# A nanobody on the helix and strand surface of an ABM domain

The surface covered by this nanobody lay on a bacterial ABM domain-containing protein, where a helical stretch ran alongside a strand. Methionines, leucines and isoleucines made up its nonpolar part, with charged and polar side chains among and around them. Every structure here was predicted, and every effect came from a computed assessment of the interface, unconfirmed by experiment.

Target sequence: MVTHLHVGFKIKNYEQWKQGYDASAKLRKASGEISFQVFRNVDDPNTVTVLSAQKSAEKVQAFLDSPDLKARMKAAGIIEMGRMLIMEQMDSGTH

Starting nanobody sequence: QVQLVESGGGLVQAGGSLRLSCAASRRHTILIDMAWFRQAPGKEREFVAKIEIYLGDTTYGDSVKGRFTISRDKGKNTVYLQMDSLKPEDTAVYYCAARREYSRDNSPEEFDYWGQGTQVTVSS

Computed backbone of the complex, before any changes:
């Protein structure tokens, strides 16, 4: 079942973070990521939210428990974690 | 939901050491940090230490800095409090707490989940 993951965090520098985020794309795909959206807060552009679709909640947990996740996050310049939510998509659309 | 179970409390002589453990059981709730608080008789709950689960950052209350160490076991949802150079003033019930959202406010009201507490008694 497709699961959605919401992750919020603060970063030092967006370009540094985005470079690391893009470099992790193959690892994230291998860990079950189907798609992603990246958002910056308008009034605090160093607060970032990522919404991603994931193949399963179990794969999300395995990714979050990865032994090198801490080092990767720090190298990308993440300085503070916000809320993480495992979510079910109830609707989507376009107009 | 989340259940927190503390262990490792007991009686110890001043200058001694004790290690507390907090085991968290959860399904899909993602915890962002886990903390230790303590409450001595007639006093309010006091922040002791916290560890941010993913970044590993630690924060200590002024009264325990340099004597206590918080750590986490990655293979288990378990957080430890190593308490060294214990003093009679450290006598309290120690509580494990956890939350789903980071905050720099370490007051008890900011924590979502609590254990039942474990007694630590430091005698002279």
């Amino acid at each position: 079942m497709v699961t959605h993951l919401h992750v919020g965090f603060k970063i030092k520098n967006y370009e540094q973070w985005k470079q690391g985020y893009d470099a992790s794309a193959k690892l994230r795909k291998a860990s079950g990521e189907i798609s992603f959206q990246v958002f910056r807060n308008v009034d605090d552009p160093n607060t970032v939210t990522v919404l991603s679709a994931q193949k399963s909640a179990e794969k999300v947990q395995a990714f979050l428990d990865s032994p090198d996740l801490k080092a990767r996050m720090k190298a990308a310049g993440i300085i503070e974690m916000g809320r993480m939510l495992i979510m079910e998509q109830m609707d989507s659309g376009t107009h | 939901q989340v259940q927190l179970v503390e262990s490792g409390g007991g009686l110890v002589q001043a200058g001694g050491s004790l290690r507390l453990s907090c085991a968290a059981s959860r399904r899909h709730t993602i915890l962002i940090d886990m903390a230790w608080f303590r409450q001595a008789p007639g006093k309010e709950r006091e922040f002791v230490a916290k560890i941010e689960i993913y970044l590993g950052d630690t924060t200590y209350g002024d009264s325990v800095k340099g004597r206590f160490t918080i750590s986490r076991d990655k293979g288990k949802n378990t957080v430890y409090l190593q308490m060294d150079s214990l003093k009679p003033e450290d006598t309290a019930v120690y509580y494990c707490a956890a939350r789903r959202e980071y905050s720099r406010d370490n007051s008890p009201e900011e924590f979502d989940y609590w254990g039942q507490g474990t007694q630590v008694t430091v005698s002279s």

Residues are numbered sequentially along each chain, not by an antibody scheme, and mutations always refer to the binder. At the outset, CDR1 rested on target Leu64, Met84 and Ile86. CDR2 covered the region around target Met73, Lys74 and Met81, and CDR3 met target Glu80 and Arg83. Each step was made on the working design, the best one so far, and compared with it.

## The rim of the interface

Step 1, R27T/G56R, decreased predicted affinity. In CDR1, Arg27 had grazed target Gln61, whereas threonine made no steady contact. In CDR2, Gly56 had only brushed target Lys70, and the new arginine packed against it. Placing two positive groups together may have cost more than the packing returned, although the mutations were not separated. The starting sequence remained the working design.

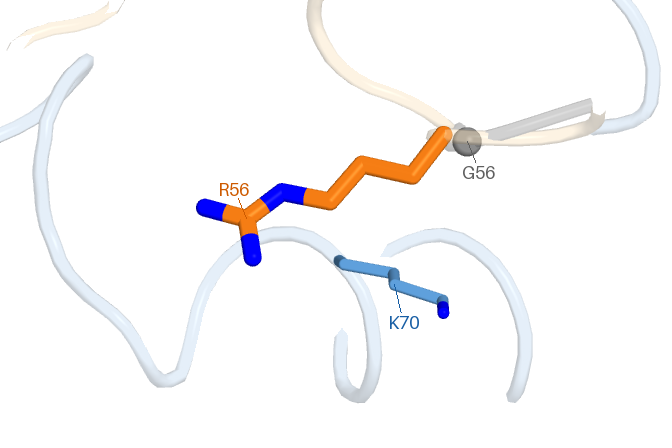
G56R beside target Lys70, with the old side chain gray, the new one orange and target residues blue. Throughout, dashed lines are the polar contacts of just the one model drawn; the discussion ignores those that don't recur across predictions.

Step 2, H28Y/Y102P, was computed to be favorable and became the working design. His28 in CDR1 had hardly reached target Ala57, Gln61 and Ile86, but the larger tyrosine packed against them all. In CDR3, position 102 exchanged tyrosine packing on target Glu80 for proline packing on Gly82, where the absence of a side chain lets a compact ring approach the strand. Binder Arg104 lost its salt bridge to target Glu80, while binder Arg100 was no longer close to the like charge of target Arg83. Better packing and less repulsion could both have contributed.

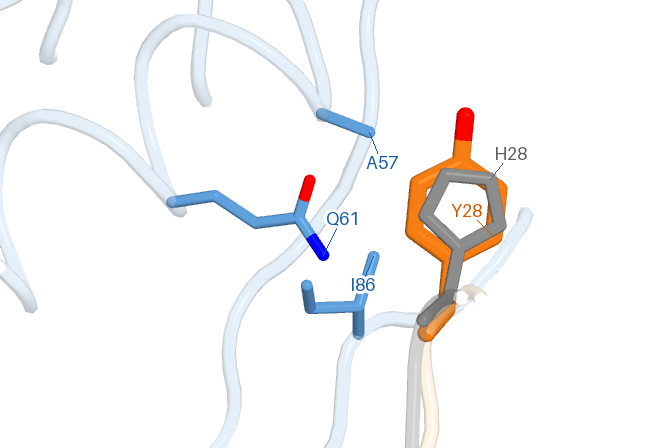
H28Y with target Ala57, Gln61 and Ile86.

With R100T in step 3, predicted affinity increased, and the mutation was carried forward. Both arginine and threonine at this CDR3 position made only marginal contact with target Arg83, so the contacts did not explain the gain. Removing a positive charge from that neighborhood may have eased a longer-range repulsion.

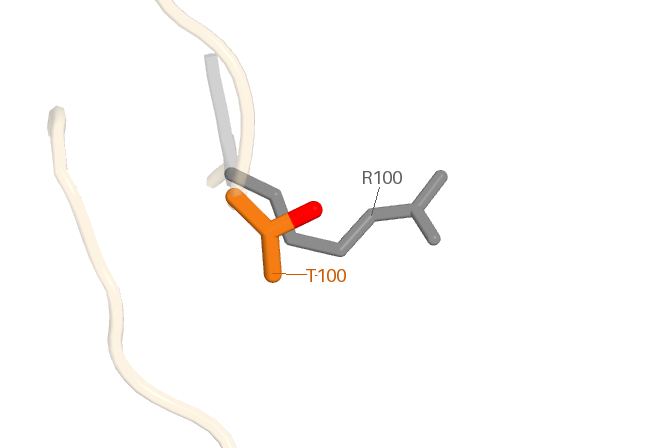
The R100T site, with no target residue near enough to be drawn.

## CDR2 between helix and strand

Step 4, Y54F/L55D/R104K, was predicted to destabilize the complex greatly and was discarded. No reliable binding pose emerged. Beforehand, binder Tyr54 had packed on target Leu64 and Met84, and Leu55 had nestled among target Met73, Lys74 and the stretch from Ile78 to Met81. Arg104 had scarcely met the target. The likeliest cause was the cost of burying aspartate in a largely nonpolar pocket, though the other mutations could not be excluded.

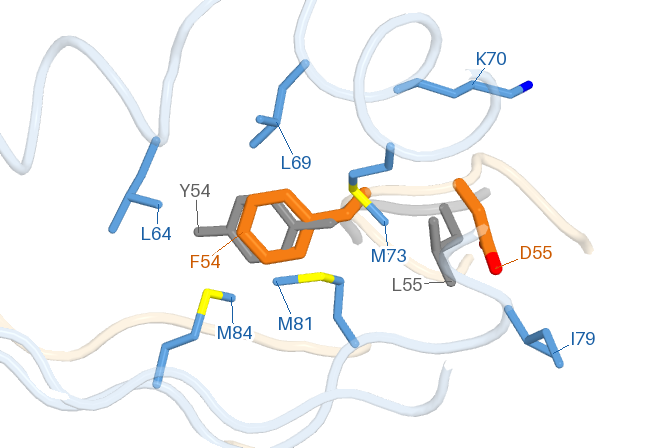
Y54F/L55D with target Leu64, Leu69, Lys70, Met73, Ile79, Met81 and Met84.

R26S/E52R/E101S, in step 5, scored below the working design and was not kept. Serine at CDR1 position 26 gave up a salt bridge to target Asp65, and serine at CDR3 position 101 reduced a salt bridge with target Arg83 to a hydrogen bond. In CDR2, Glu52 had packed on target Met81, while arginine instead hydrogen-bonded to the backbone of Ile79. Binder Leu55 lost packing on target Lys74 and Ile79. The new polar contacts, including a salt bridge from binder Arg27 to target Glu58, apparently did not compensate.

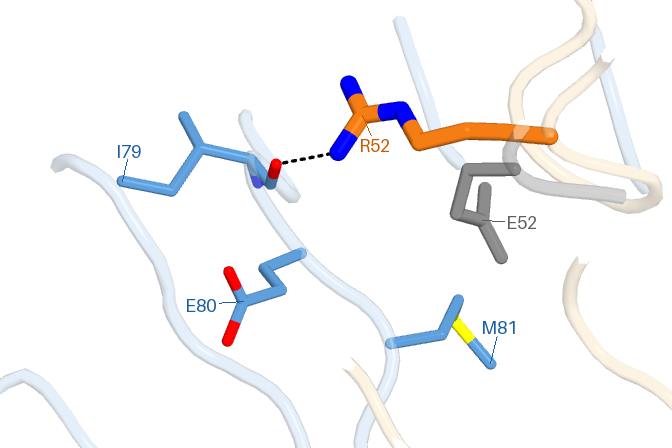
E52R with target Ile79, Glu80 and Met81.

Step 6 made L55F alone, and predicted affinity decreased, so leucine stayed. Phenylalanine packed on the same target residues, but the backbone hydrogen bond from this position moved from target Lys74 to Lys70. Binder Tyr54 gained packing on target Leu69 and Met81, while binder Glu52 lost Met81. This rearrangement suggested that the loop had to shift to accommodate the larger, flat ring.

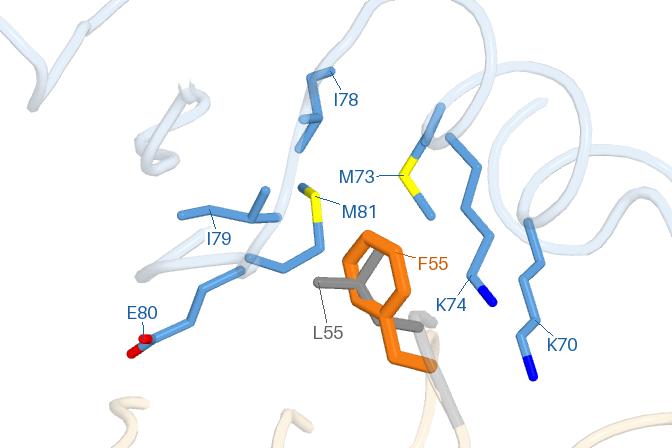
L55F with target Lys70, Met73, Lys74 and Ile78 through Met81.

## The CDR1 and CDR3 flanks

Step 7, Y28I/E101Y, was computed to be strongly unfavorable and was set aside. Isoleucine at 28 still packed on target Ile86 but lost Ala57 and Gln61, and binder Arg27 lost its backbone hydrogen bond to target Gln61. Tyrosine at 101 packed on target Arg83 in place of the salt bridge. The shorter side chain at 28 seemed unable to span helix and strand, though its share of the loss was not isolated.

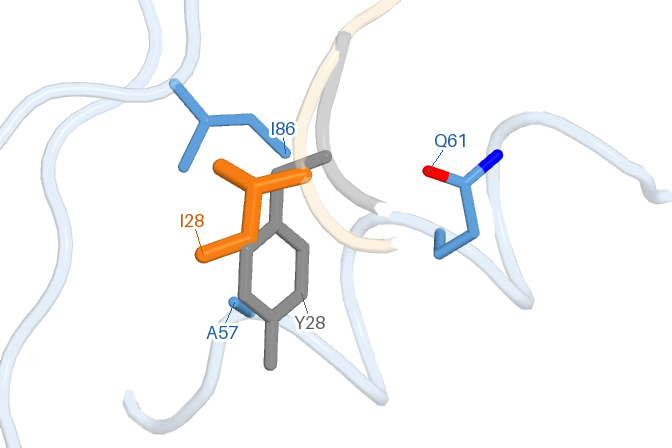
Y28I with target Ala57, Gln61 and Ile86.

In step 8, Y28I/L55F/T100E scored far below the working design, which was retained. Ile28 now made no steady contact, and nearby Ile30 came away from target Met84 and Ile86. Phe55 picked up target Lys70 but lacked leucine's packing on Ile79 and Glu80. Glu100 did form a salt bridge with target Arg83, and binder Tyr54 gained hydrogen bonds to the helical region. These additions apparently could not offset the loosening of CDR1 and the shift in CDR2.

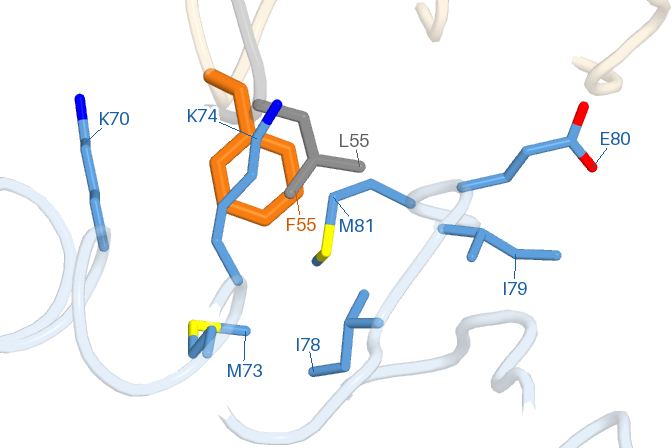
L55F with target Lys70, Met73, Lys74 and Ile78 through Met81.

P108A, in step 9, left predicted affinity essentially unchanged and was not adopted. Neither proline nor alanine at this CDR3 position made steady contact with the target, which fitted the neutral result. Packing appeared between the binder's framework Lys74 and target Pro67, with no evident benefit.

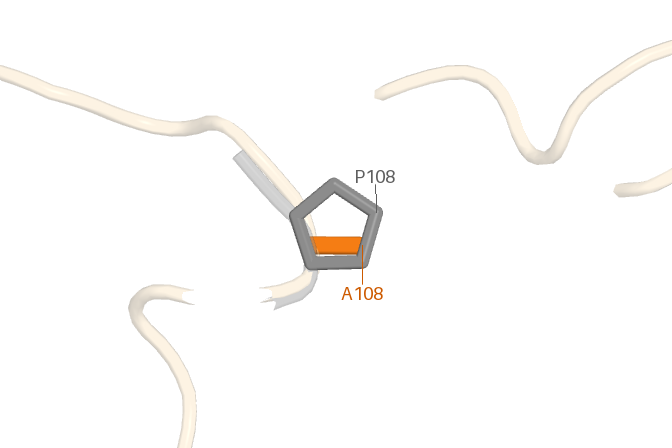
The P108A site, with no target residue within drawing range.

Step 10, R26Y, was predicted to destabilize the complex, and arginine was kept. The salt bridge to target Asp65 disappeared, and tyrosine only skimmed target Gln61. This step could not distinguish the loss of that bridge from the loss of positive charge or a poor fit of the ring.

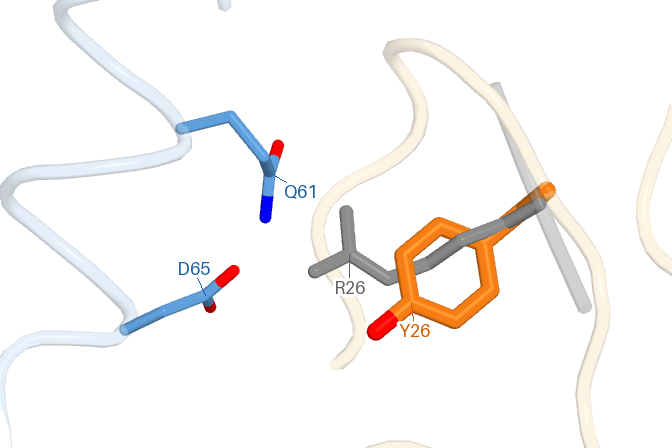
R26Y with target Gln61 and Asp65.

For Y28F/I32E/P102Y in step 11, predicted affinity fell sharply, and the variant was dropped. It could not be placed on the target with any confidence, so only the former contacts were informative. Phenylalanine removed the hydroxyl from the ring lying on target Ala57, Gln61 and Ile86. Glutamate introduced charge where Ile32 in CDR1 had lightly touched target Gly82 and Met84, and tyrosine restored bulk where Pro102 had packed on Gly82. Any of these could have contributed.

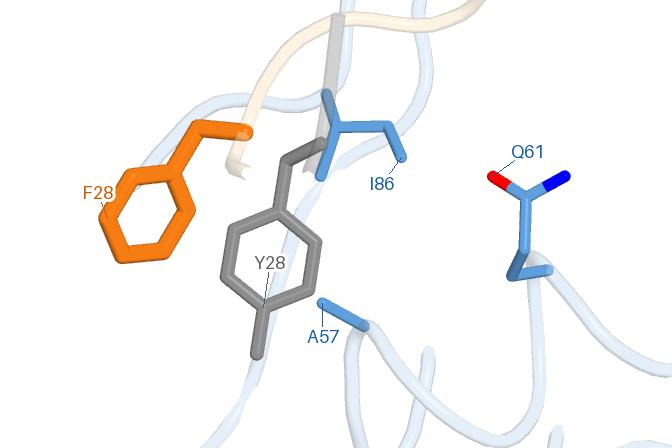
Y28F with target Ala57, Gln61 and Ile86.

Step 12, I32A/E101Q/P102V, was computed to be highly unfavorable and went no further. Ala32 made no steady contact, and Gln101 kept only a faint touch on target Arg83 in place of the salt bridge. Val102 grazed target Met81 instead of packing on Gly82. In CDR2, Glu52 lost target Met81 and Leu55 lost target Ile78. The pattern suggested a looser hold along the strand, without singling out a mutation.

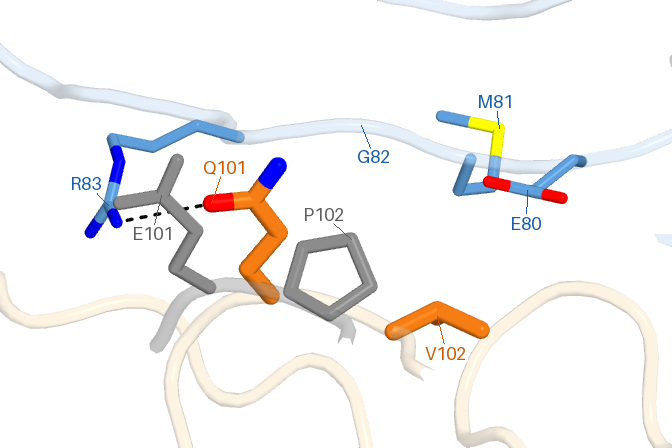
P102V and E101Q with target Glu80, Met81, Gly82 and Arg83.

## Around Met81 and Asp65 of the target

Step 13, E52V, scored about level with the working design, so glutamate remained. Valine only brushed target Met81, on which glutamate had packed. Binder Tyr54 gained packing on target Met81 and Leu69, while Leu55 lost some on target Lys74 and Ile79. The changes may have balanced, and the acidic group at 52 appeared dispensable.

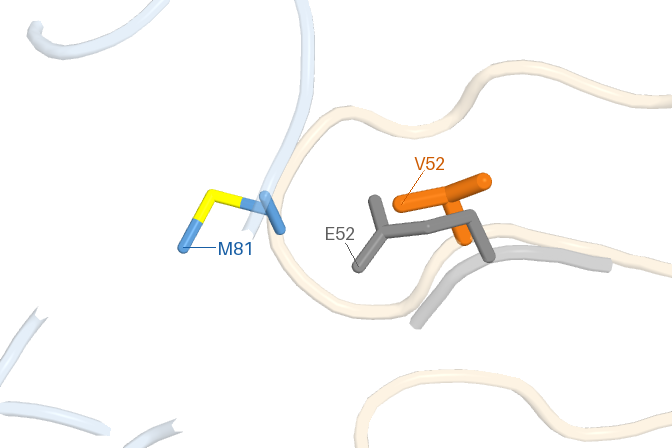
E52V beside target Met81.

R26A/Y54E/R104Y, in step 14, was predicted to destabilize the complex severely and was rejected. No trustworthy pose was obtained. The mutations removed Arg26's partnership with target Asp65, altered the peripheral position 104, and replaced the Tyr54 ring on target Leu64 and Met84 with a carboxylate. As in step 4, an acid facing nonpolar surface was a plausible but unisolated cause.

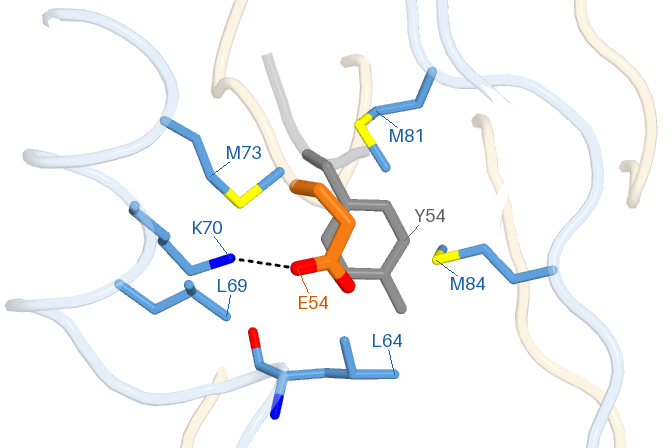
Y54E with target Leu64, Leu69, Lys70, Met73, Met81 and Met84.

Step 15, R26K, made no appreciable difference to predicted affinity, and the working design stood. Lysine formed no steady target contact, so the salt bridge to target Asp65 was lost without evident penalty. The decrease with tyrosine was therefore more likely due to the missing positive charge, or to the ring itself, than to that particular bridge.

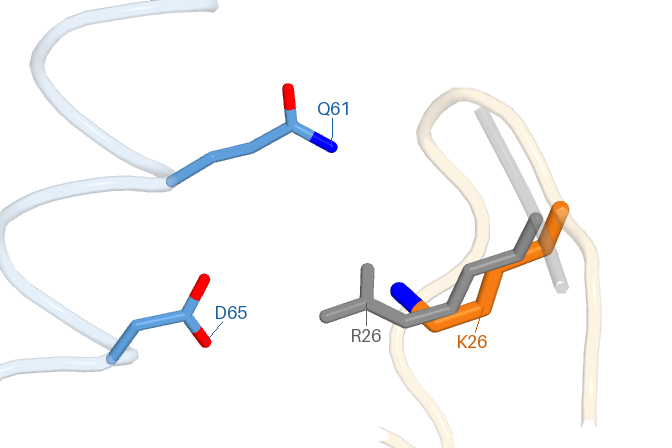
R26K with target Gln61 and Asp65.

## The helical lysines and the adjoining pocket

In step 16, G56E/E101Q/R104H increased predicted affinity, and all three mutations entered the working design. Where glycine had barely reached target Lys70, Glu56 packed against it and formed a salt bridge. Gln101 gave up the bridge to target Arg83, and His104 stayed as marginal to target Glu80 as arginine had been. The new ion pair was the most visible explanation and agreed with the result for arginine in step 1, although G56E was not tested alone. The bridge to Arg83 was evidently not essential.

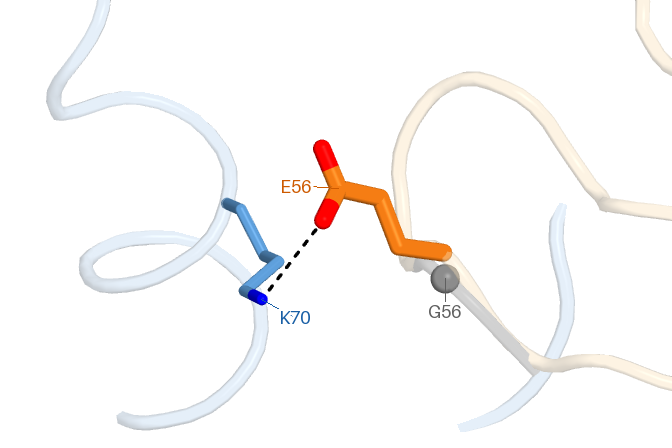
G56E beside target Lys70.

Step 17, R27L/E56W, scored below this new working design and was not retained. Leu27 preserved the hydrogen bond to target Gln61, as a backbone interaction allows. Trp56 still packed on target Lys70 but could not form the salt bridge. This suggested that complementary charge mattered more than bulk at 56, although the lost arginine at 27 may also have counted.

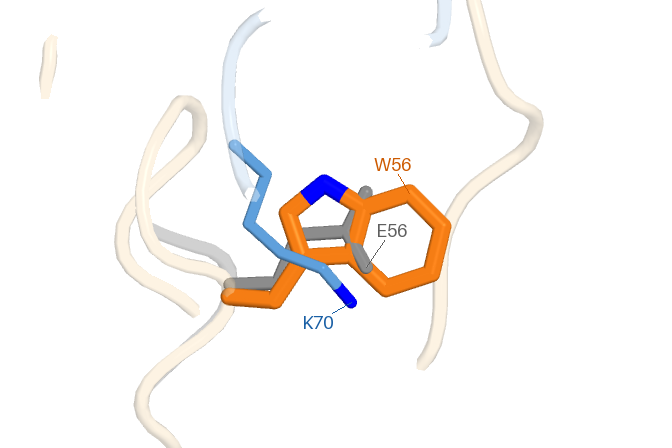
E56W beside target Lys70.

Step 18 applied L55F to the current working design; it was computed to be unfavorable, and leucine was kept. As in step 6, the ring retained the pocket contacts while the backbone hydrogen bond switched from target Lys74 to Lys70. Binder Ile32, Glu52 and Glu56 lost packing on target Met84, Met81 and Lys70, respectively. Phenylalanine thus seemed to occupy the pocket at its neighbors' expense.

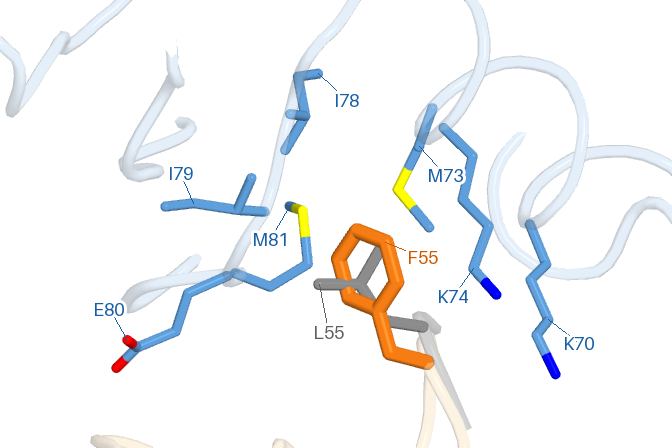
L55F with target Lys70, Met73, Lys74 and Ile78 through Met81.

With E52V/L55V/P102N in step 19, predicted affinity decreased steeply, leaving the working design unchanged. Val52 still packed on target Met81, and Asn102 traded Gly82 for packing and hydrogen bonds with Met81. Val55 kept target Met73, Lys74 and Ile78 but lost Ile79, Glu80, Met81 and the backbone hydrogen bond. The salt bridge to target Lys74 passed from binder Asp57 to Glu56. Since E52V alone had been neutral earlier, an underfilled pocket or the loss of proline was the likelier cause.

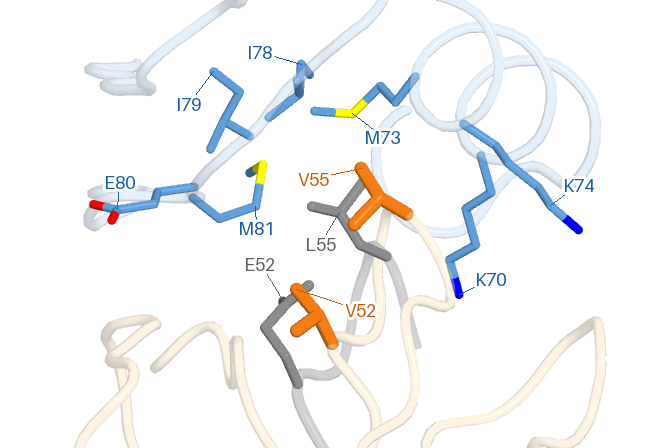
L55V and E52V with target Lys70, Met73, Lys74 and Ile78 through Met81.

## What the surface favored

The best design overall was that of step 16, carrying H28Y/G56E/R100T/E101Q/Y102P/R104H. It scored far above the starting nanobody, and its interface was predicted with confidence.

Final nanobody sequence: QVQLVESGGGLVQAGGSLRLSCAASRRYTILIDMAWFRQAPGKEREFVAKIEIYLEDTTYGDSVKGRFTISRDKGKNTVYLQMDSLKPEDTAVYYCAARTQPSHDNSPEEFDYWGQGTQVTVSS

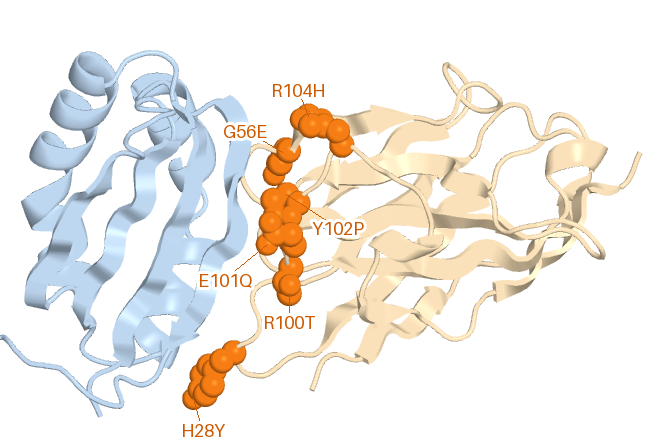
The final complex, with the target pale blue, the binder pale orange and side chains that differ from the start as orange spheres.

The predictions favored a closely fitted nonpolar center. Binder position 55 was best served by leucine, lying between target Met73 and Lys74 and the Ile78 to Met81 stretch. Tyr54, Ile30 and Ile32 covered target Met84, with the first two also reaching Leu64. On the flanks, the favored design had Tyr28 spanning target Ala57, Gln61 and Ile86 and hydrogen-bonding to Glu58, and compact Pro102 on target Gly82.

At the rim, the predictions favored acids at binder 56 and 57, facing target Lys70 and Lys74, threonine over arginine at 100, and a basic residue at 26. Binder positions 52 and 108 tolerated valine and alanine, respectively.

The clearest choices to avoid were phenylalanine at 55 and tyrosine at 26. Evidence from combined mutations also argued against acids at 32, 54 or 55, valine at 55, isoleucine at 28, arginine or tryptophan at 56, and replacing Pro102. Extra polar contacts were not predicted to pay off when the central packing was disturbed.